Changes to a minibinder for an Exiguobacterium RDD domain-containing protein

Target, the RDD domain-containing protein or a domain of it: MMNVAVPIWKRAVASQIDQLIFQTPAKLVEKTIRKKLFPGKEVKRYYLPTLVTMAGEMYFLLNKNGQTIGDQVVGIKVVSQDGRPLSLEQVVKRTLYKDVVYPATLGLPLLKALQQIKSGKDMELPHDEFAHTKLISTR

Starting binder: DLAYYQLFQPQFDFAAVFLSDEEIIERAKAEIKIIKEMIDSPDYSEEQKRGARAMLILNERALEAAQA

A model of the two together, with the target as the first chain:
Amino acid sequence: MMNVAVPIWKRAVASQIDQLIFQTPAKLVEKTIRKKLFPGKEVKRYYLPTLVTMAGEMYFLLNKNGQTIGDQVVGIKVVSQDGRPLSLEQVVKRTLYKDVVYPATLGLPLLKALQQIKSGKDMELPHDEFAHTKLISTR
Amino acid sequence: DLAYYQLFQPQFDFAAVFLSDEEIIERAKAEIKIIKEMIDSPDYSEEQKRGARAMLILNERALEAAQA
Repeated sequence: MMNVAVPIWKRAVASQIDQLIFQTPAKLVEKTIRKKLFPGKEVKRYYLPTLVTMAGEMYFLLNKNGQTIGDQVVGIKVVSQDGRPLSLEQVVKRTLYKDVVYPATLGLPLLKALQQIKSGKDMELPHDEFAHTKLISTR
Repeated sequence: DLAYYQLFQPQFDFAAVFLSDEEIIERAKAEIKIIKEMIDSPDYSEEQKRGARAMLILNERALEAAQA
């Protein structure tokens, strides 16, 4: 297992790729369906993107070597901090923190993590701390 | 600063699933105050301030969208 620091730009690019794969298509599907079923009603809030993003992330982390599609593209993966394979519990905890806690708090834990970064250390993301996971480089 | 924006941006897109427009306005205003104090403080490194500026932009966009 490689313990190479993951640059912030790889994490950012992976995040954007996954948004295009999961969040954006789900939003378009929901918008289209709701406009067909309820013509003339304004669509202000979308729920399918959250559901698809969570389901997709859980599926890929469990079944595809700890990697979403974005992770595979940039050469990173999610592993357990203790060296064991990712468990279902770890994947669920990580995903819920990312896709429920962050939006429900407008990113407050991320802001606190930024305030607590020590000089020369990588920022440890709260969802990885919560789930006892970490990112590593695969290339 | 772009990398932090791209990293954090998807989580902000889901805020309207869990928060009303008024809750978004209230929380964004509170976070913007904290972030501006952080940016102006000598106690934080440039790396921290890069992340803070990205968070500032995201909170300002969330505030504007909720007020529209």

All structures and binding effects here are computed predictions, not experimental measurements.

Design 1. The binder's A16, in helix 1, packs against the target's R45 and hydrogen-bonds to it through the backbone. How does A16R look for binding? Prediction: unremarkable, with binding about the same, so the starting binder remains the incumbent. Both contacts survive, which may explain why the neighboring positive charges are tolerated.

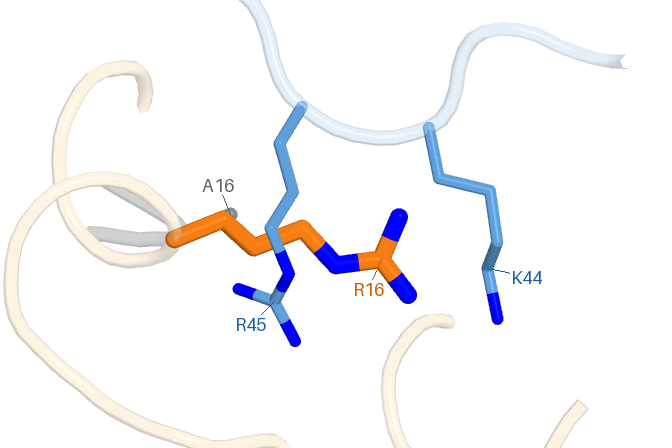
A16R beside target K44 and R45, with the old side chain gray, the new one orange and target residues blue. Only one of the repeated predictions is pictured each time, with dashes for its possible hydrogen bonds; the text follows the consensus of the predictions, so the two can differ.

Design 2. D13, in helix 1, hydrogen-bonds to the target's Q23. Is D13E expected to increase affinity? Prediction: yes, and this becomes the incumbent. The longer acid only grazes target Q19, Q23 and K27, so its own contacts do not explain the gain. New packing elsewhere, of binder L7 on target A12 and binder F14 on target D99, may contribute.

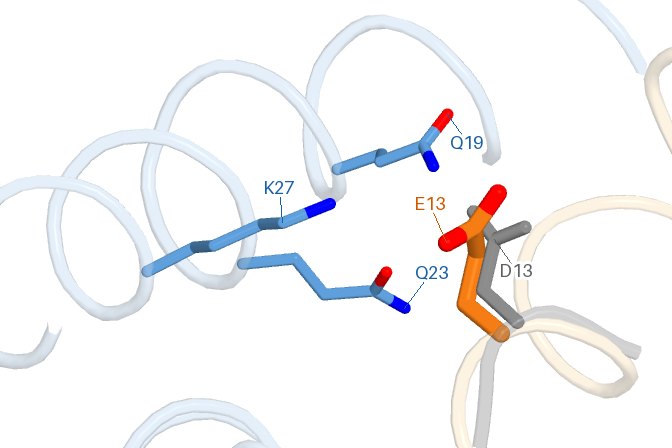
D13E with target Q19, Q23 and K27.

Design 3. Q6, in helix 1, rests on the target's A12 and Q16, with a backbone hydrogen bond to Q16. Does Q6G damage the interface? Prediction: no, binding likely holds, and the incumbent stays. Glycine gives up the packing but keeps the bond, suggesting that the side chain matters little.

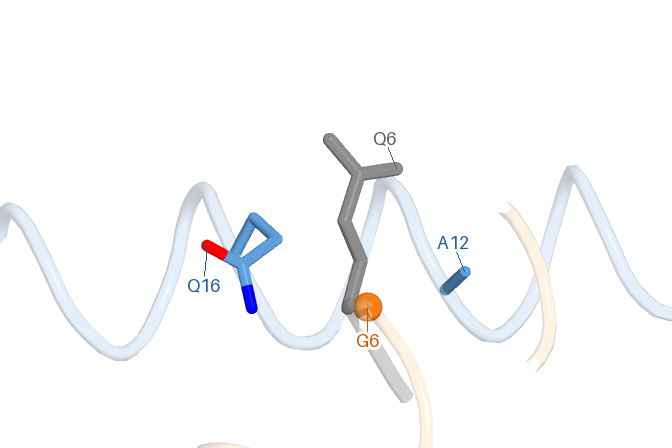
Q6G with target A12 and Q16.

Design 4. F14, in helix 1, lies against target Q23, P49, T50, T53, D99 and P103. L19, in the following loop, contacts target R45, A104 and L106, while G51, in helix 3, grazes target L114. What is the impact of F14R, L19N and G51Y? Prediction: binding strength is essentially unaffected, and the incumbent stays. R14 forms a salt bridge with target D99, N19 bonds to the target backbone, and Y51 packs on target L114, M123 and L125. These additions may merely offset lost hydrophobic packing.

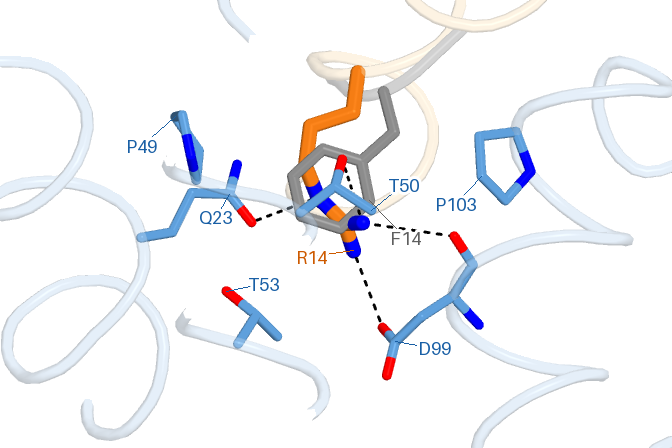
F14R with target Q23, P49, T50, T53, D99 and P103.

Design 5. M55, in helix 3, packs on the target's G107 and L111. Does M55Y raise, lower or preserve binding? Prediction: it lowers it, and the change is dropped. Tyrosine contacts target L110 instead; its rigid ring probably fits this surface less well than flexible methionine.

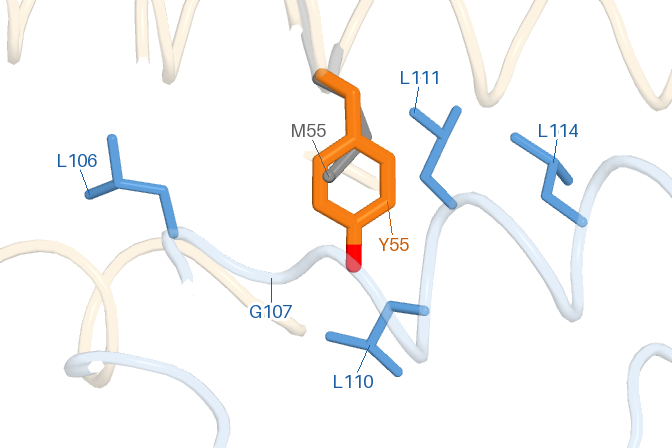
M55Y with target L106, G107, L110, L111 and L114.

Design 6. I35, in helix 2, sits against target L111, and A66, in helix 3, hardly reaches target K44. What do I35M and A66L do to binding? Prediction: they weaken it greatly, and both are dropped. No reliable bound arrangement emerges, so neither the cause nor the responsible change can be identified.

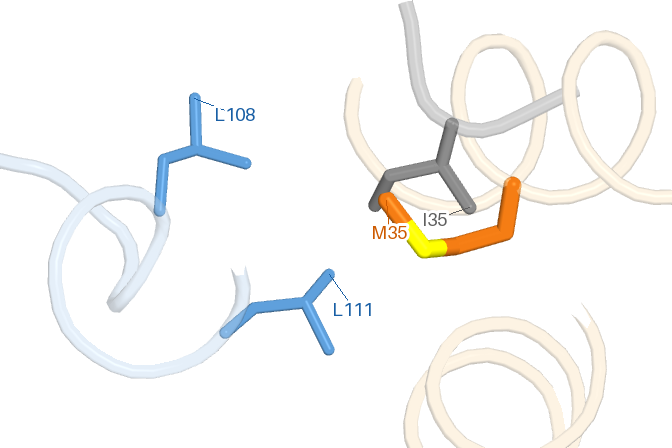
I35M with target L108 and L111.

Design 7. The incumbent still has I35 against target L111. How does I35L alone look? Prediction: poor; binding deteriorates, and isoleucine stays. Leucine still meets L111, but binder L7, F12 and F14 each lose a contact. Isoleucine's branched shape may help seat the binder.

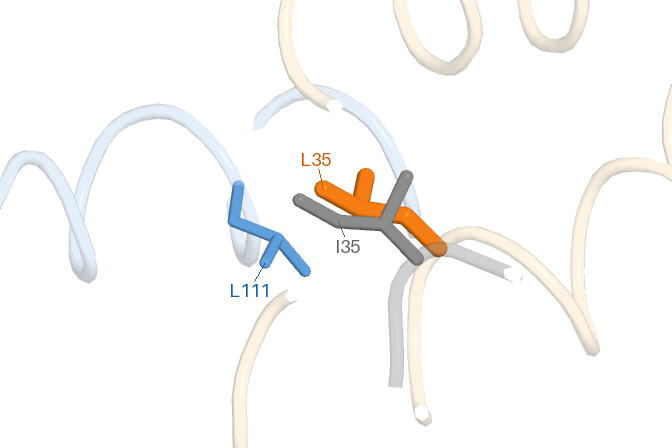
I35L with target L111.

Design 8. Binder L7, in helix 1, packs on target I8, R11 and A12. E13 grazes target Q19, Q23 and K27, and L19 makes a backbone hydrogen bond to target R45. Are L7F, E13Y and L19P expected to increase affinity? Prediction: no, a large decrease is expected, and the incumbent stands. The binder takes a different pose, with all three new residues making only glancing contact. Proline, which lacks a backbone NH and restricts the loop, is one plausible cause.

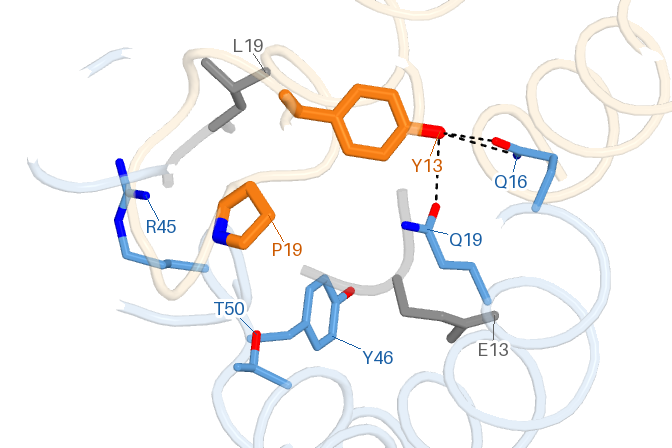
L19P and E13Y with target Q16, Q19, R45, Y46 and T50, the incumbent overlaid on this design's pose.

Design 9. In helix 1, P10 contacts target Q19 and Q23, Q11 packs on target K98 and Y102, and F14 covers the patch around target T50 and P103. Do P10L, Q11F and F14I damage the interface? Prediction: yes, binding likely suffers severely, and none is kept. With no dependable pose to inspect, the loss cannot be traced to any one change.

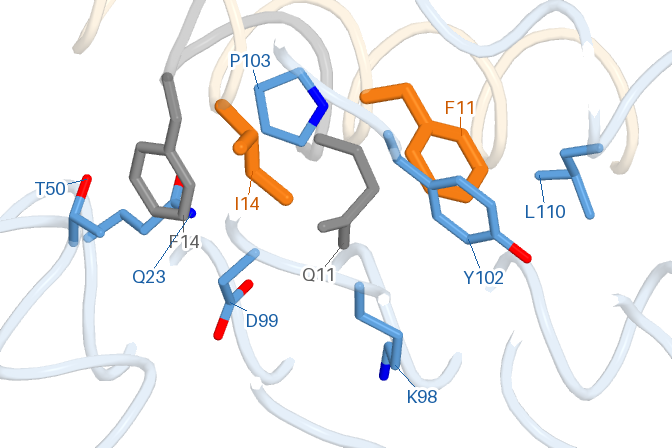
F14I and Q11F with target Q23, T50, K98, D99, Y102, P103 and L110.

Design 10. A3, in helix 1, touches target I8, and I34, in helix 2, touches target L111. What is the impact of A3Q and I34E? Prediction: binding strength increases, giving a new incumbent. Q3 packs on target W9. E34 retains the L111 contact while adding a salt bridge to target K112 and a hydrogen bond to target Q115. Glutamate seems suited to this mixed surface, though either change could supply the gain.

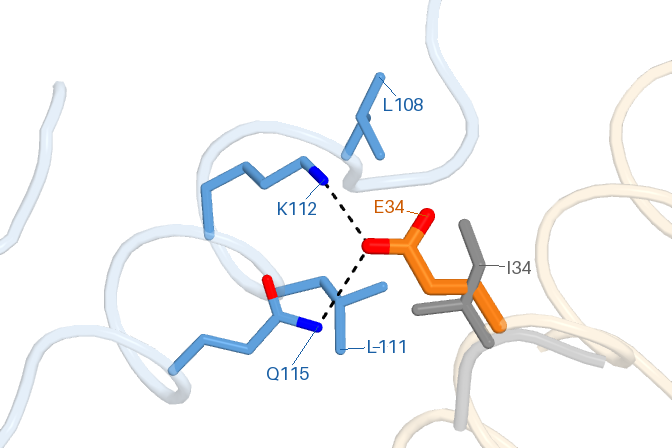
I34E with target L108, L111, K112 and Q115.

Design 11. Binder L7 packs on target R11 and A12, F14 occupies the patch around target T50, and E31, in helix 2, lies on target L106 and L108. Do L7E, F14M and E31N raise, lower or preserve binding? Prediction: they raise it, and all three join the incumbent. E7 forms a salt bridge with R11, M14 packs on target T50, T53 and P103, and N31 hydrogen-bonds to the backbone of target T105 and L106. Better polar pairing is a likely reason, but the contributions cannot be separated.

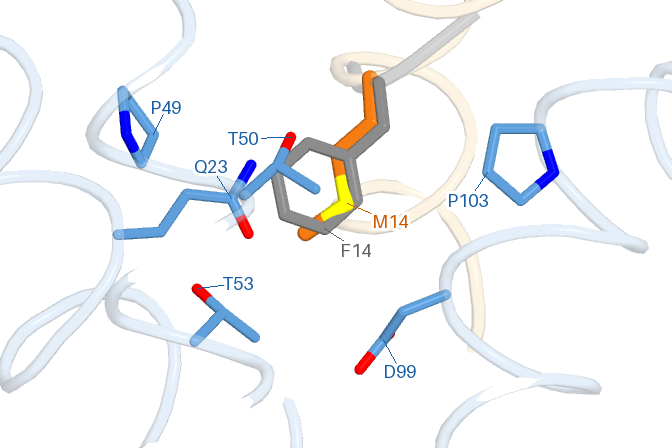
F14M with target Q23, P49, T50, T53, D99 and P103.

Design 12. In helix 1, F8 packs on target Y102, L110, L125 and H127, Q9 hydrogen-bonds to target Q16, and F12 covers target L106 and G107. What do F8I, Q9V and F12L do to binding? Prediction: they weaken it sharply and are discarded. I8 of the binder no longer reaches L125 or H127, V9 has no lasting contact, and L12 trades G107 for Y102. Smaller aliphatic side chains probably replace neither the rings' coverage nor the amide's bond.

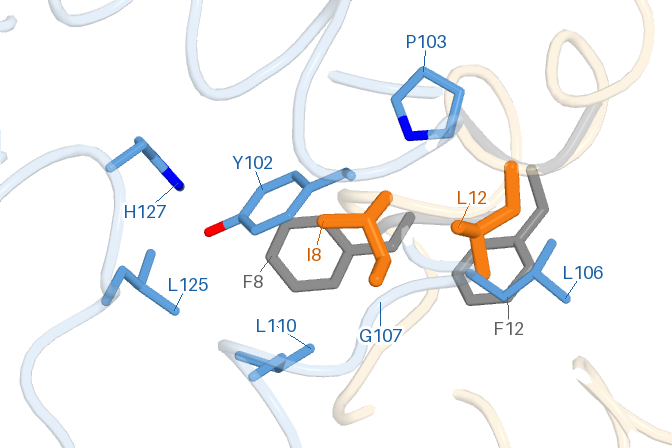
F8I and F12L with target Y102, P103, L106, G107, L110, L125 and H127.

Design 13. Binder A16 and L19 both make backbone hydrogen bonds to target R45, while A52, in helix 3, brushes target L114. How do A16I, L19P and A52V look? Prediction: poor; binding deteriorates, and the incumbent stays. V52 packs on target L111 and L114, but both bonds to R45 disappear. As in design 8, proline may disturb the loop, although it is again not tested alone.

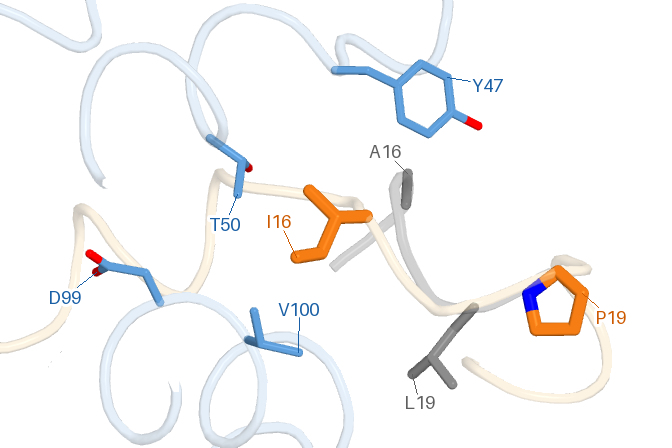
A16I and L19P with target Y47, T50, D99 and V100, the incumbent overlaid on this design's pose.

Design 14. Binder L19 contacts target R45 and A104, and E34 engages target L111, K112 and Q115. Are L19R and E34R expected to increase affinity? Prediction: no, little change is expected, and neither is kept. R19 preserves its contacts and adds a bond to the A104 backbone, while R34 keeps only the L111 packing. Either the effects cancel or the salt bridge to K112 is worth little.

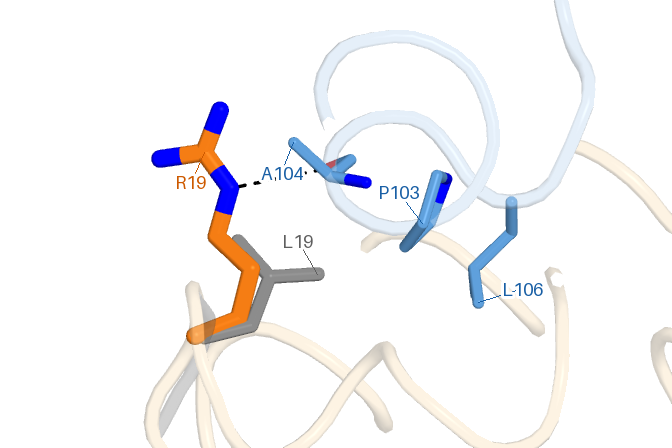
L19R with target P103, A104 and L106.

Design 15. Binder Q3 packs on the target's I8 and W9. Does Q3G damage the interface? Prediction: no, binding likely holds, and the incumbent stays. Glycine scarcely meets target I8 and A12, so this side chain appears dispensable, which hints that I34E mattered more in design 10.

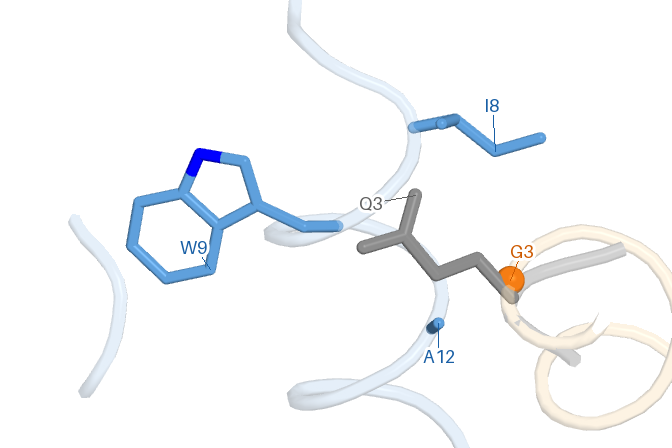
Q3G with target I8, W9 and A12.

Design 16. A28, in helix 2, only skims the target's L106. What is the impact of A28M? Prediction: binding strength decreases greatly, and alanine stays. Methionine packs on L106, but binder Q6, Q9 and P10 lose their hydrogen bonds to target Q16 and Q23. The extra bulk may push helix 1 out of place.

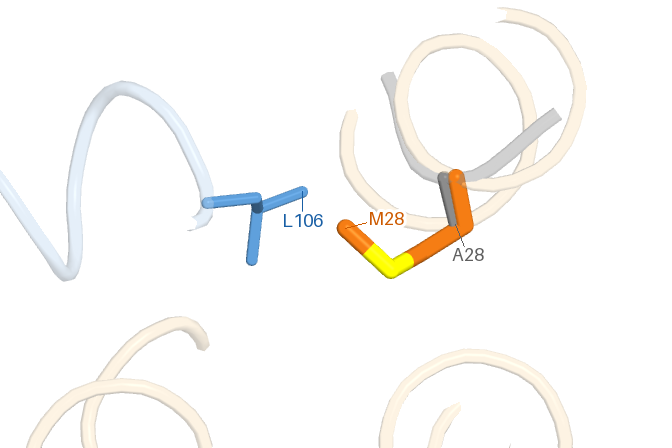
A28M with target L106.

Design 17. Binder Q3 touches target I8 and W9, Q6 contacts target Q16, and F12 covers target L106 and G107. Do Q3A, Q6L and F12M raise, lower or preserve binding? Prediction: they lower it, and the incumbent stands. A3 keeps only I8, L6 retains both packing and backbone bond, and M12 loses G107. Since positions 3 and 6 tolerated glycine, the missing ring at 12 is the likeliest cause.

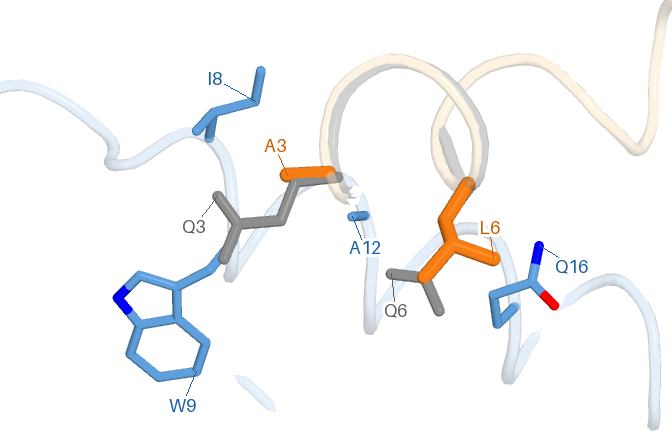
Q6L and Q3A with target I8, W9, A12 and Q16.

Design 18. Binder F8 lies against target Y102, L110, L125 and H127, and Q9 bonds to target Q16. F18, in helix 1, packs on target T50, V100, P103 and A104. What do F8W, Q9D and F18R do to binding? Prediction: they weaken it greatly and are dropped. The pose shifts: W8 trades L125 and H127 for target L106 and G107, D9 has no stable partner, and R18 just grazes target R45. Charge probably suits F18's largely nonpolar patch poorly, though all three changes may contribute.

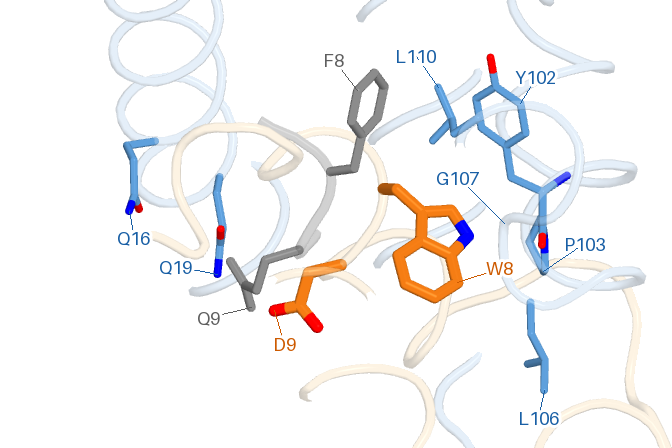
F8W and Q9D with target Q16, Q19, Y102, P103, L106, G107 and L110.

The best overall is design 11, which carries A3Q, L7E, D13E, F14M, E31N and I34E. It is predicted to bind far better than the starting binder, with a confidently modelled interface.

Final binder: DLQYYQEFQPQFEMAAVFLSDEEIIERAKANIKEIKEMIDSPDYSEEQKRGARAMLILNERALEAAQA

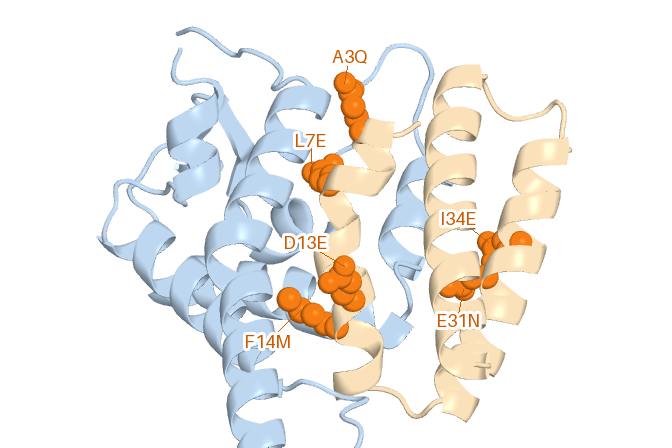
The final complex, with the target pale blue, the binder pale orange and side chains that differ from the start as orange spheres.

The predictions favor a hydrophobic core along binder helix 1: phenylalanines at 8, 12 and 18 and methionine at 14, covering the target from Y102 to L110 and around T50. Evidence for these comes from combined changes. Single changes support isoleucine at 35 against target L111, methionine at 55 by target G107, and small alanine at 28.

Around that core, the predictions favor polar partners: glutamate at 7 for target R11, glutamine at 9 for target Q16, and asparagine at 31 for the backbone of target T105 and L106. Glutamate at 13 hydrogen-bonds to target Q19 and Q23 in the final model. Glutamate at 34 suits target K112, though that pairing may be optional. Positions 3 and 6 tolerate losing their side chains, while 16 and 19 accept arginine with their backbone bonds to target R45 intact.

The predictions argue against bulk at 28, tyrosine at 55 and leucine at 35. Less certainly, they disfavor proline at 19, losing the amide at 9 and replacing the core phenylalanines.